# Editing an antibody against a DUF721 protein

The antibody in this tutorial covers a mostly helical surface of a DUF721 domain-containing protein from Bacteroidota. Two neighboring stretches of the target form most of the site, mixing hydrophobic side chains with polar and charged ones. All structures and outcomes here are computed, and none has been tested by experiment.

Target: MRKSNEQSLGEVIQQFIKAYKIEDKITEVQINSAWGKVMGAQIQSFTEKIVFKDKVLTVYLRSAPLREELSMARTKIIEKLNEEVKKKAVKELVFK

Starting antibody Fv: VH: QVQLQQPGAELVKPGTSMKLSCKASGYTFPDALMHWVKQRPGQGLEWIGMIVPDSGKTKYNENFKSKATLTVDKSSSTAYMQFSSLTSEDSAVYYCVREDIDFGEFLYSSFYWGQGTTLTVSS VL: DIVLTQSPASLAVSLGQRATISCRASESVDVLGVDLLHWYQQKPGQPPKLLIFRASSLESGIPVRFSGSGSRTDFTLTINPVEADDVATYYCHQTHQFPDTFGSGTKLEIK

Predicted starting complex, target first:
């Protein structure tokens, strides 16, 4: 007969956490795609893997000279990545 | 001096598979990317894919994923493209293309093309 | 996929005049200010020959009468002055995004 419109505080918190986890996964996928689009095919070919966690993007590169070149452009790369995904997703960029 | 040696012509029957070769010399083979490009008579250029010789990583044009497999043999400095089940649509000139990258000059790329292999698929 | 639209499809130019070939990309081809757009000349029975790389850089051994200009999505190959040896088909090529793509070509003839 009556639908309960009142959820417990625990239920609301759990729904909120689930929504944030889904949003985080969507952002992670967007950042992986943005790396290739922003940096291009050449740099993508030398990218071994990408790890995005807690607003830190870690990029594993096969070339030490490339790591050094890109490290000098971190701020500009972060700006381009966040522009591509249209939100302030990446806060730190680490090359390994 | 850079050289990419490809067989000049290959004649094959439909339904067979084969492997085209591209033997590189005059540079450090693992340090450059190798691309493959198709050109049918009177038509433009189609990128098939590329391979990073050092790691063996590949990237393919979706139109060629089921048709071609790219490999390298680092010990002989040779790149290969293997076809699955050839048809007359595969008759074309196939180029291997070396992409030279120098990260000391940011995003420097220079391209050296082999002479091409003319593949004829005929019954 | 980045589509490269070349114009014109064919071009007839008098010896000693200027030839201008356009290439428009459906998306920007720049990485941090470097445009990954290249120009080739192809004569019958030969592989494409690189003329210009990164939009405006002249390949070693190519005459200075070939030049490239433009950025991001709009690019131009200029041949000035045109010589008889320039009869060929010209292609633009982008290496910014996989798959690499080429323009459909511009056939240059002497009128």

Antibody residues carry the prefix VH or VL, residues without one belong to the target, and numbering is sequential along each chain. Each mutant is compared with the parent sequence, meaning the best design so far.

## VL L36M

What happens when a CDR-L1 leucine becomes methionine?

Result: The edit is computed to be favorable and joins the parent sequence. The leucine has no stable target contact, while the longer, flexible methionine just reaches Q42. A hydrogen bond to Q42 also passes from VH S109 to the backbone of VH Y108, so the benefit may be indirect.

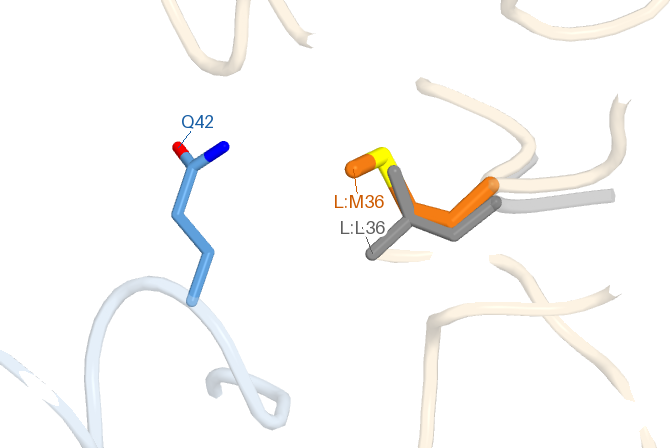
VL L36M beside target Q42, with the old side chain gray, the new one orange and the target's residues blue. The close-ups each come from a single predicted structure, whose polar contacts are dashed; the description keeps to bonds found in a majority of the models.

## VL L32P and VL F98L

Can CDR-L1 take a proline while CDR-L3 trades phenylalanine for leucine?

Result: The pair is computed to be strongly unfavorable. In the parent, VL L32 rests against M39, K76 and I77, and VL F98 against A41 and Q44. The mutant cannot be placed reliably on the target. Proline may distort its loop, but the two effects cannot be separated.

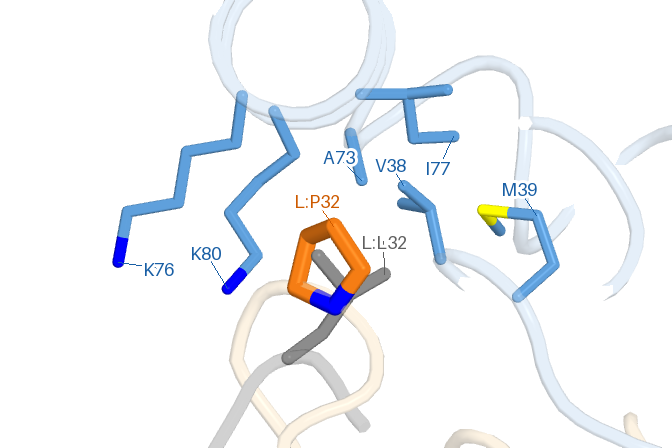
VL L32P with target M39, K76, I77 and their neighbors.

## VH K59R

Does the choice of positive residue matter at this CDR-H2 position?

Result: The swap is computed to be neutral, and the parent stays. Lysine and arginine both merely graze Q44, which suggests a peripheral role.

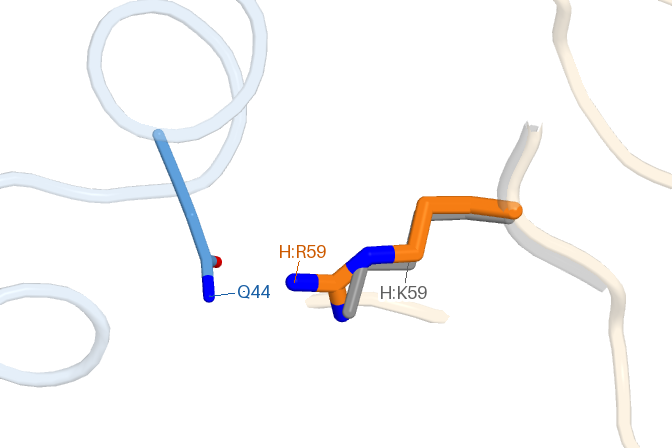
VH K59R near target Q44.

## VL Q97E

How does an acid fare in place of this CDR-L3 amide?

Result: Glutamate is computed to be unfavorable. Glutamine lies against K37 and hydrogen-bonds to the backbone of G36 and K37, whereas glutamate only brushes K37 and A41. Its side chain cannot donate hydrogen bonds, and no salt bridge appears in compensation.

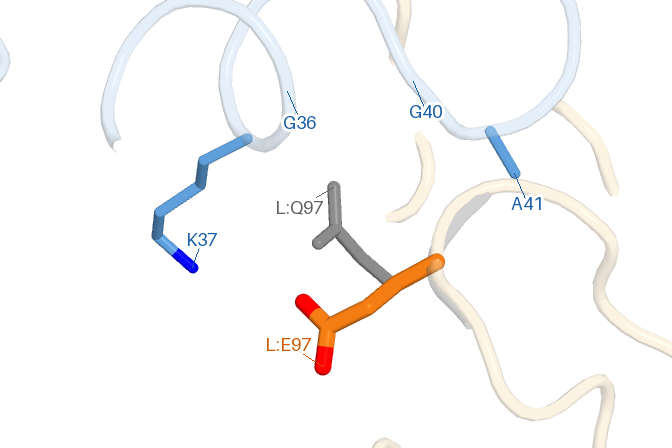
VL Q97E with target G36, K37, G40 and A41.

## VH E99F

What if an aromatic ring replaces this CDR-H3 glutamate?

Result: The change is computed to be strongly unfavorable. A hydrogen bond to Q42 gives way to simple packing. VH V52 gains contact with R62, but VH F103 loses F46 and S63, and VH F106 loses L70. The ring probably disturbs how the whole loop sits.

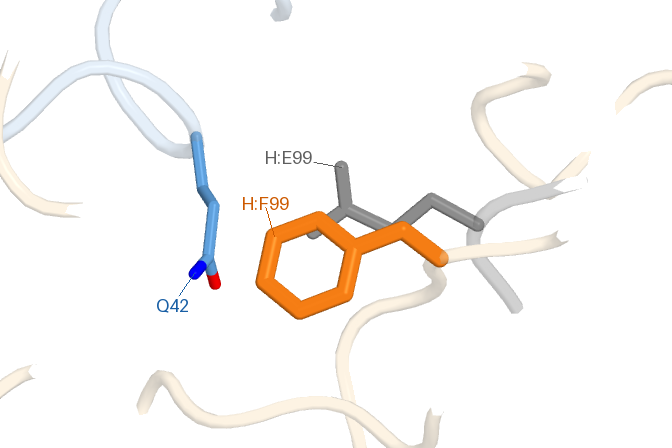
VH E99F beside target Q42.

## VL L32I and VL F98L

How does isoleucine in CDR-L1 combine with leucine in CDR-L3?

Result: Together they are computed to be unfavorable. VL I32 still meets M39, K76 and I77, while the smaller VL L98 keeps A41 but loses Q44. VH K57 drops its hydrogen bond to the T47 backbone, although VH S109 regains one to Q42. Either edit could be responsible.

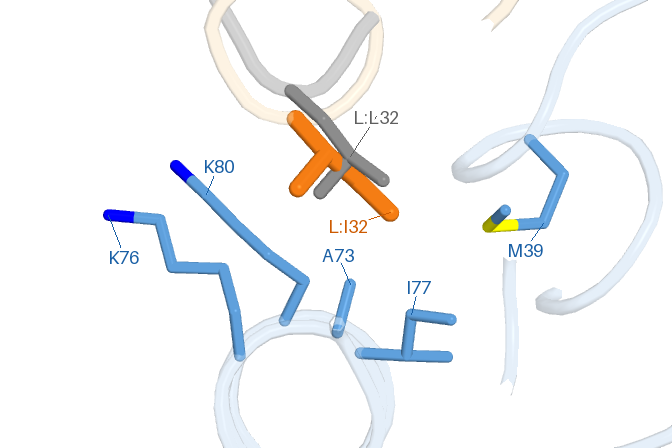
VL L32I with target M39, K76, I77 and their neighbors.

## VL L32F

And phenylalanine at the same CDR-L1 position, on its own?

Result: This too is computed to be unfavorable. The ring retains M39, K76 and I77 and adds K80, so the contacts do not explain the decline. Touching more of the target need not mean fitting it better.

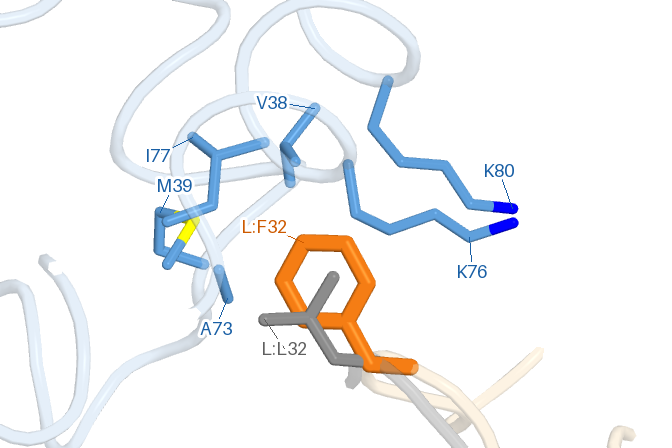
VL L32F with target M39, K76, I77, K80 and their neighbors.

## VH F103M and VH L107D

What follows from placing methionine and aspartate in CDR-H3?

Result: The mutant is computed to be strongly unfavorable. VH F103 spans F46, S63, P65 and L66, of which methionine keeps only L66. Aspartate abandons the contact of VH L107 with I43. Hydrogen bonds from VH Y108 to Q42 and VL Q97 to K37 also vanish. Lost hydrophobic cover is a likely cause, though each edit's share is unknown.

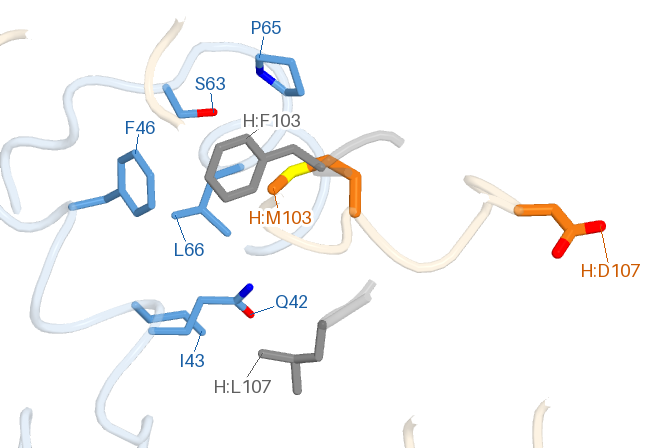
VH F103M and VH L107D with target Q42, I43, F46, S63, P65 and L66.

## VL V31A

What does shrinking this CDR-L1 valine do?

Result: Alanine is computed to be neutral, so the parent keeps valine. Packing against M39 fades to light contact with V38, M39 and G40. That packing apparently contributes little.

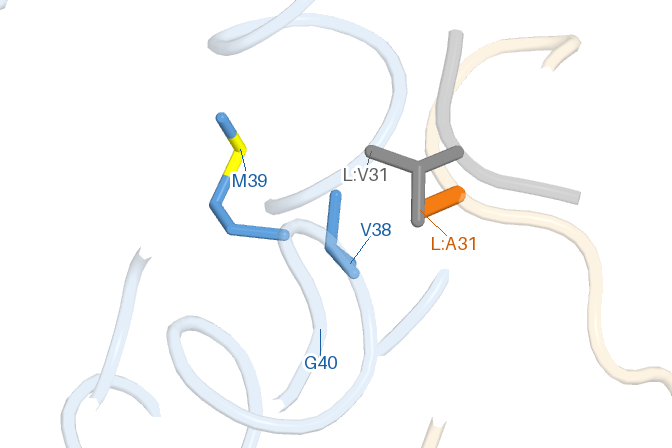
VL V31A with target V38, M39 and G40.

## VH V52Y

How does tyrosine compare with valine in CDR-H2?

Result: Tyrosine is computed to be strongly unfavorable. Valine sits lightly against S45, F46 and R62, and the mutant has no dependable placement on the target. There may simply be too little room for a ring.

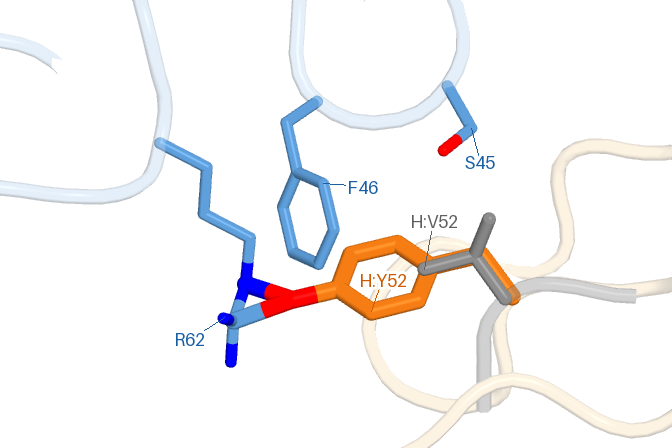
VH V52Y with target S45, F46 and R62.

## VH F106L

Does this CDR-H3 position need to be aromatic?

Result: Leucine is computed to make no real difference, and the parent is unchanged. Packing against L70 is lost, while the residue's backbone forms a hydrogen bond to E69. The two changes may offset each other.

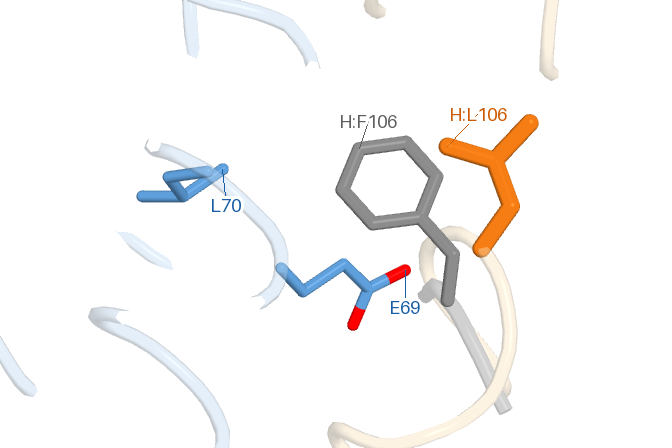
VH F106L near target E69 and L70.

## VH K57R and VL F98L

What comes of arginine in CDR-H2 alongside leucine in CDR-L3?

Result: The combination is computed to be unfavorable. VH K57 hydrogen-bonds to the backbone of Q44 and T47, but arginine keeps only the T47 bond. VL L98 again holds A41 without Q44. Both edits withdraw from Q44, which may explain the decline without singling out either.

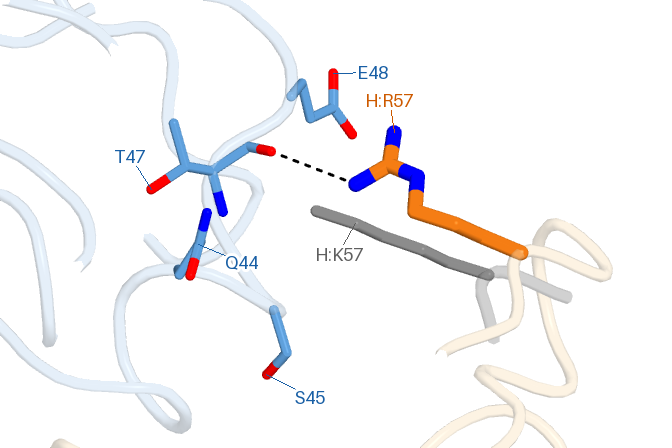
VH K57R with target Q44, S45, T47 and E48.

## VL F98W

What about a larger ring at this CDR-L3 position?

Result: Tryptophan is computed to be unfavorable. It keeps A41 and Q44 and adds S45, and VH S109 regains its hydrogen bond to Q42. These contacts offer no clear reason for the outcome.

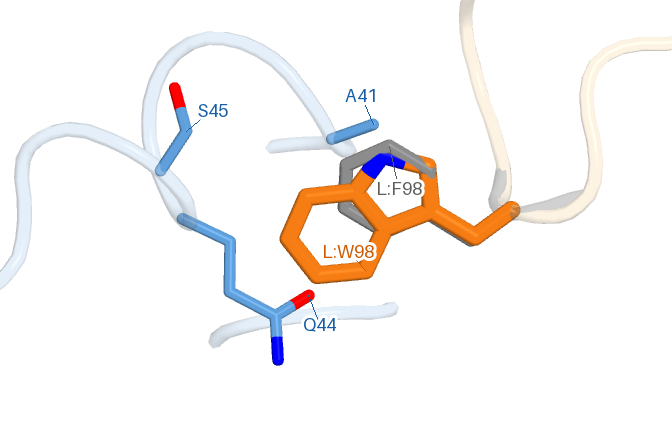
VL F98W with target A41, Q44 and S45.

## VL Q97N

Can a shorter amide stand in for the CDR-L3 glutamine?

Result: Shortening it is computed to be unfavorable. The hydrogen bonds to the G36 and K37 backbone disappear, leaving only glancing contact with those residues, G40 and A41. Asparagine probably lacks the reach and offers little in exchange.

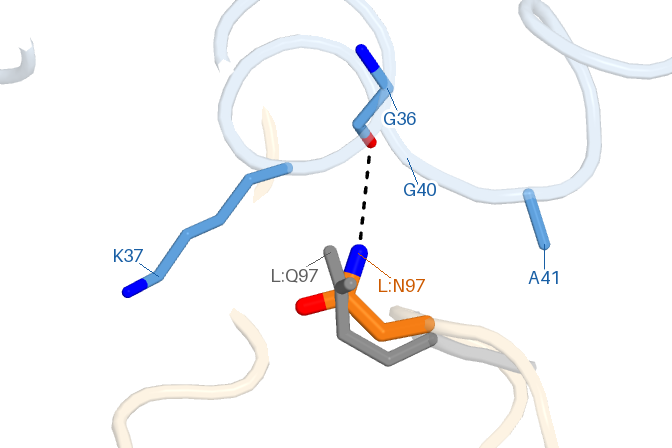
VL Q97N with target G36, K37, G40 and A41.

## VH F103W

How does tryptophan fare in the middle of CDR-H3?

Result: It is computed to be favorable, and the mutant becomes the parent sequence. The indole keeps F46, P65 and L66, and trades packing against S63 for Q42 and I43. VH V52 now meets F46, VH F106 meets I43, and the Q42 hydrogen bond returns from VH Y108 to VH S109. The broader ring seems to fill this largely hydrophobic patch more completely.

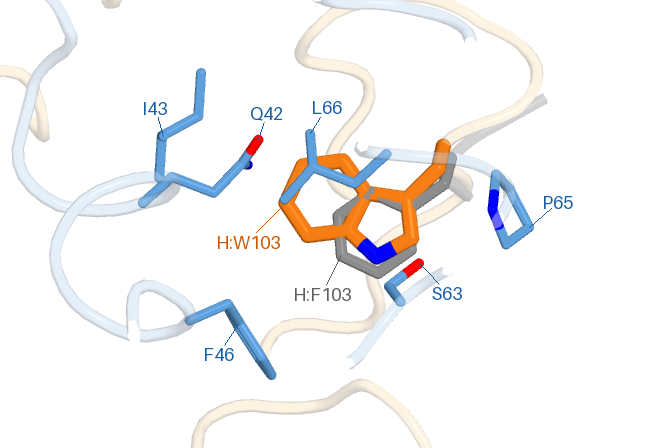
VH F103W with target Q42, I43, F46, S63, P65 and L66.

## VH G104N

What if the next CDR-H3 residue gains a side chain?

Result: The edit is computed to be neutral and is not kept. Glycine skims E69, while asparagine leans on P65. The added contact brings no evident benefit.

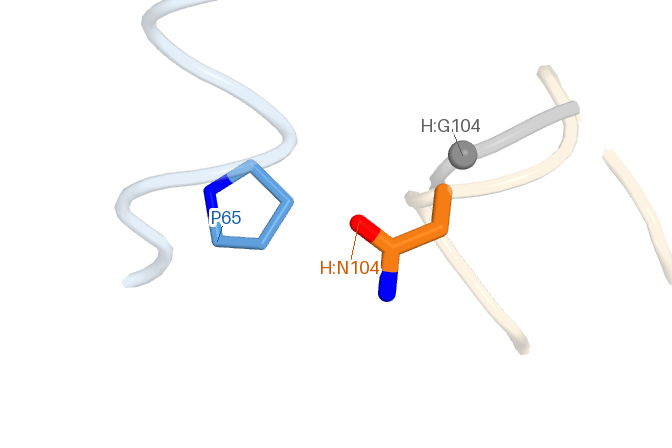
VH G104N beside target P65.

## VH D31Y and VL Q97L

What happens with tyrosine in CDR-H1 and leucine in CDR-L3?

Result: The pair is computed to be favorable, and both edits enter the parent sequence. Where aspartate hardly reaches F46 and S63, VH Y31 lies against both and P65, a plausible fit for an aromatic ring. VL L97 gives up the hydrogen bonds to the G36 and K37 backbone and rests against K37.

Elsewhere, VH S55 gains R62, VH I101 loses F46, and the VL T95 backbone replaces VH S109 as a hydrogen-bond partner of Q42. Neither edit is tested alone, so leucine may be helping or may be a cost that tyrosine outweighs.

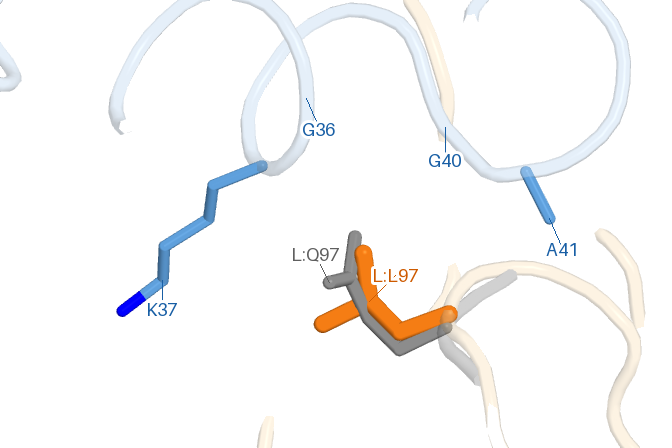
VL Q97L with target G36, K37, G40 and A41.

## VH L33Q and VL E27Q

How do glutamines fare in CDR-H1 and CDR-L1?

Result: This mutant is computed to be strongly unfavorable. VH Q33 exchanges packing against F46 for a hydrogen bond to S45, and uncharged VL Q27 loses the salt bridge to K37. VH I101 recovers F46, but the VL T95 bond to Q42 goes. The lost packing, the lost charge pair or both could account for the drop.

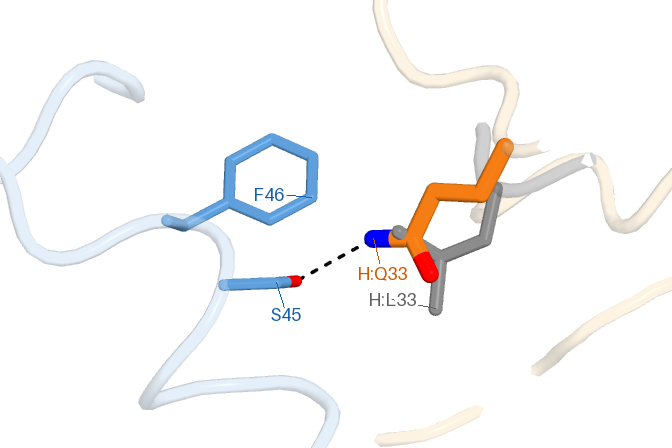
VH L33Q with target S45 and F46.

## What the predictions favor

The best design carries VH D31Y, VH F103W, VL L36M and VL Q97L. It is computed to be far more favorable than the start, with a confidently modelled interface.

Final sequence: VH: QVQLQQPGAELVKPGTSMKLSCKASGYTFPYALMHWVKQRPGQGLEWIGMIVPDSGKTKYNENFKSKATLTVDKSSSTAYMQFSSLTSEDSAVYYCVREDIDWGEFLYSSFYWGQGTTLTVSS VL: DIVLTQSPASLAVSLGQRATISCRASESVDVLGVDMLHWYQQKPGQPPKLLIFRASSLESGIPVRFSGSGSRTDFTLTINPVEADDVATYYCHQTHLFPDTFGSGTKLEIK

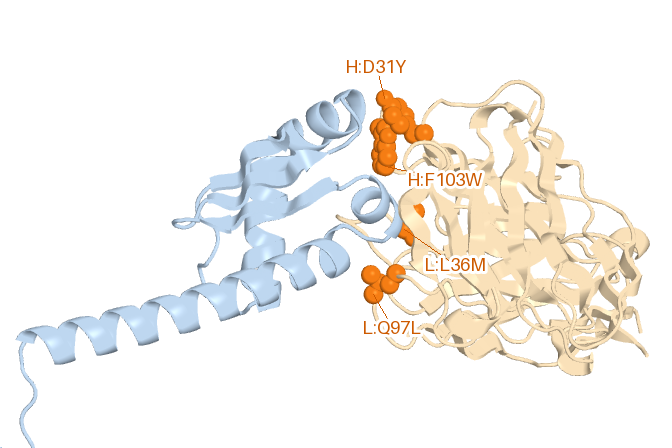
The final complex, with the target pale blue, the binder pale orange and the side chains that differ from the start as orange spheres.

The predictions favor broad hydrophobic cover of I43, F46, P65 and L66. Tryptophan at VH 103 has the clearest support, and in the final model it also hydrogen-bonds to S63. VH Y31, VH L33, VH V52 and VH L107 complete the cover.

Polar partners surround this patch. VH E99 hydrogen-bonds to Q42, VH K57 engages the Q44 and T47 backbone, and VH D54 and VL E27 form salt bridges with R62 and K37. In the light chain, the models favor methionine at VL 36, leucine at VL 32 beside K76, and phenylalanine at VL 98 over A41. Glutamine at VL 97 outperforms glutamate and asparagine, while leucine there is supported only together with VH Y31.

The substitutions tried at VH 59, VH 104, VH 106 and VL 31 matter little. The predictions argue against tyrosine at VH 52, phenylalanine at VH 99 or VL 32, tryptophan at VL 98, and combinations that strip hydrophobic cover from F46 and its neighbors.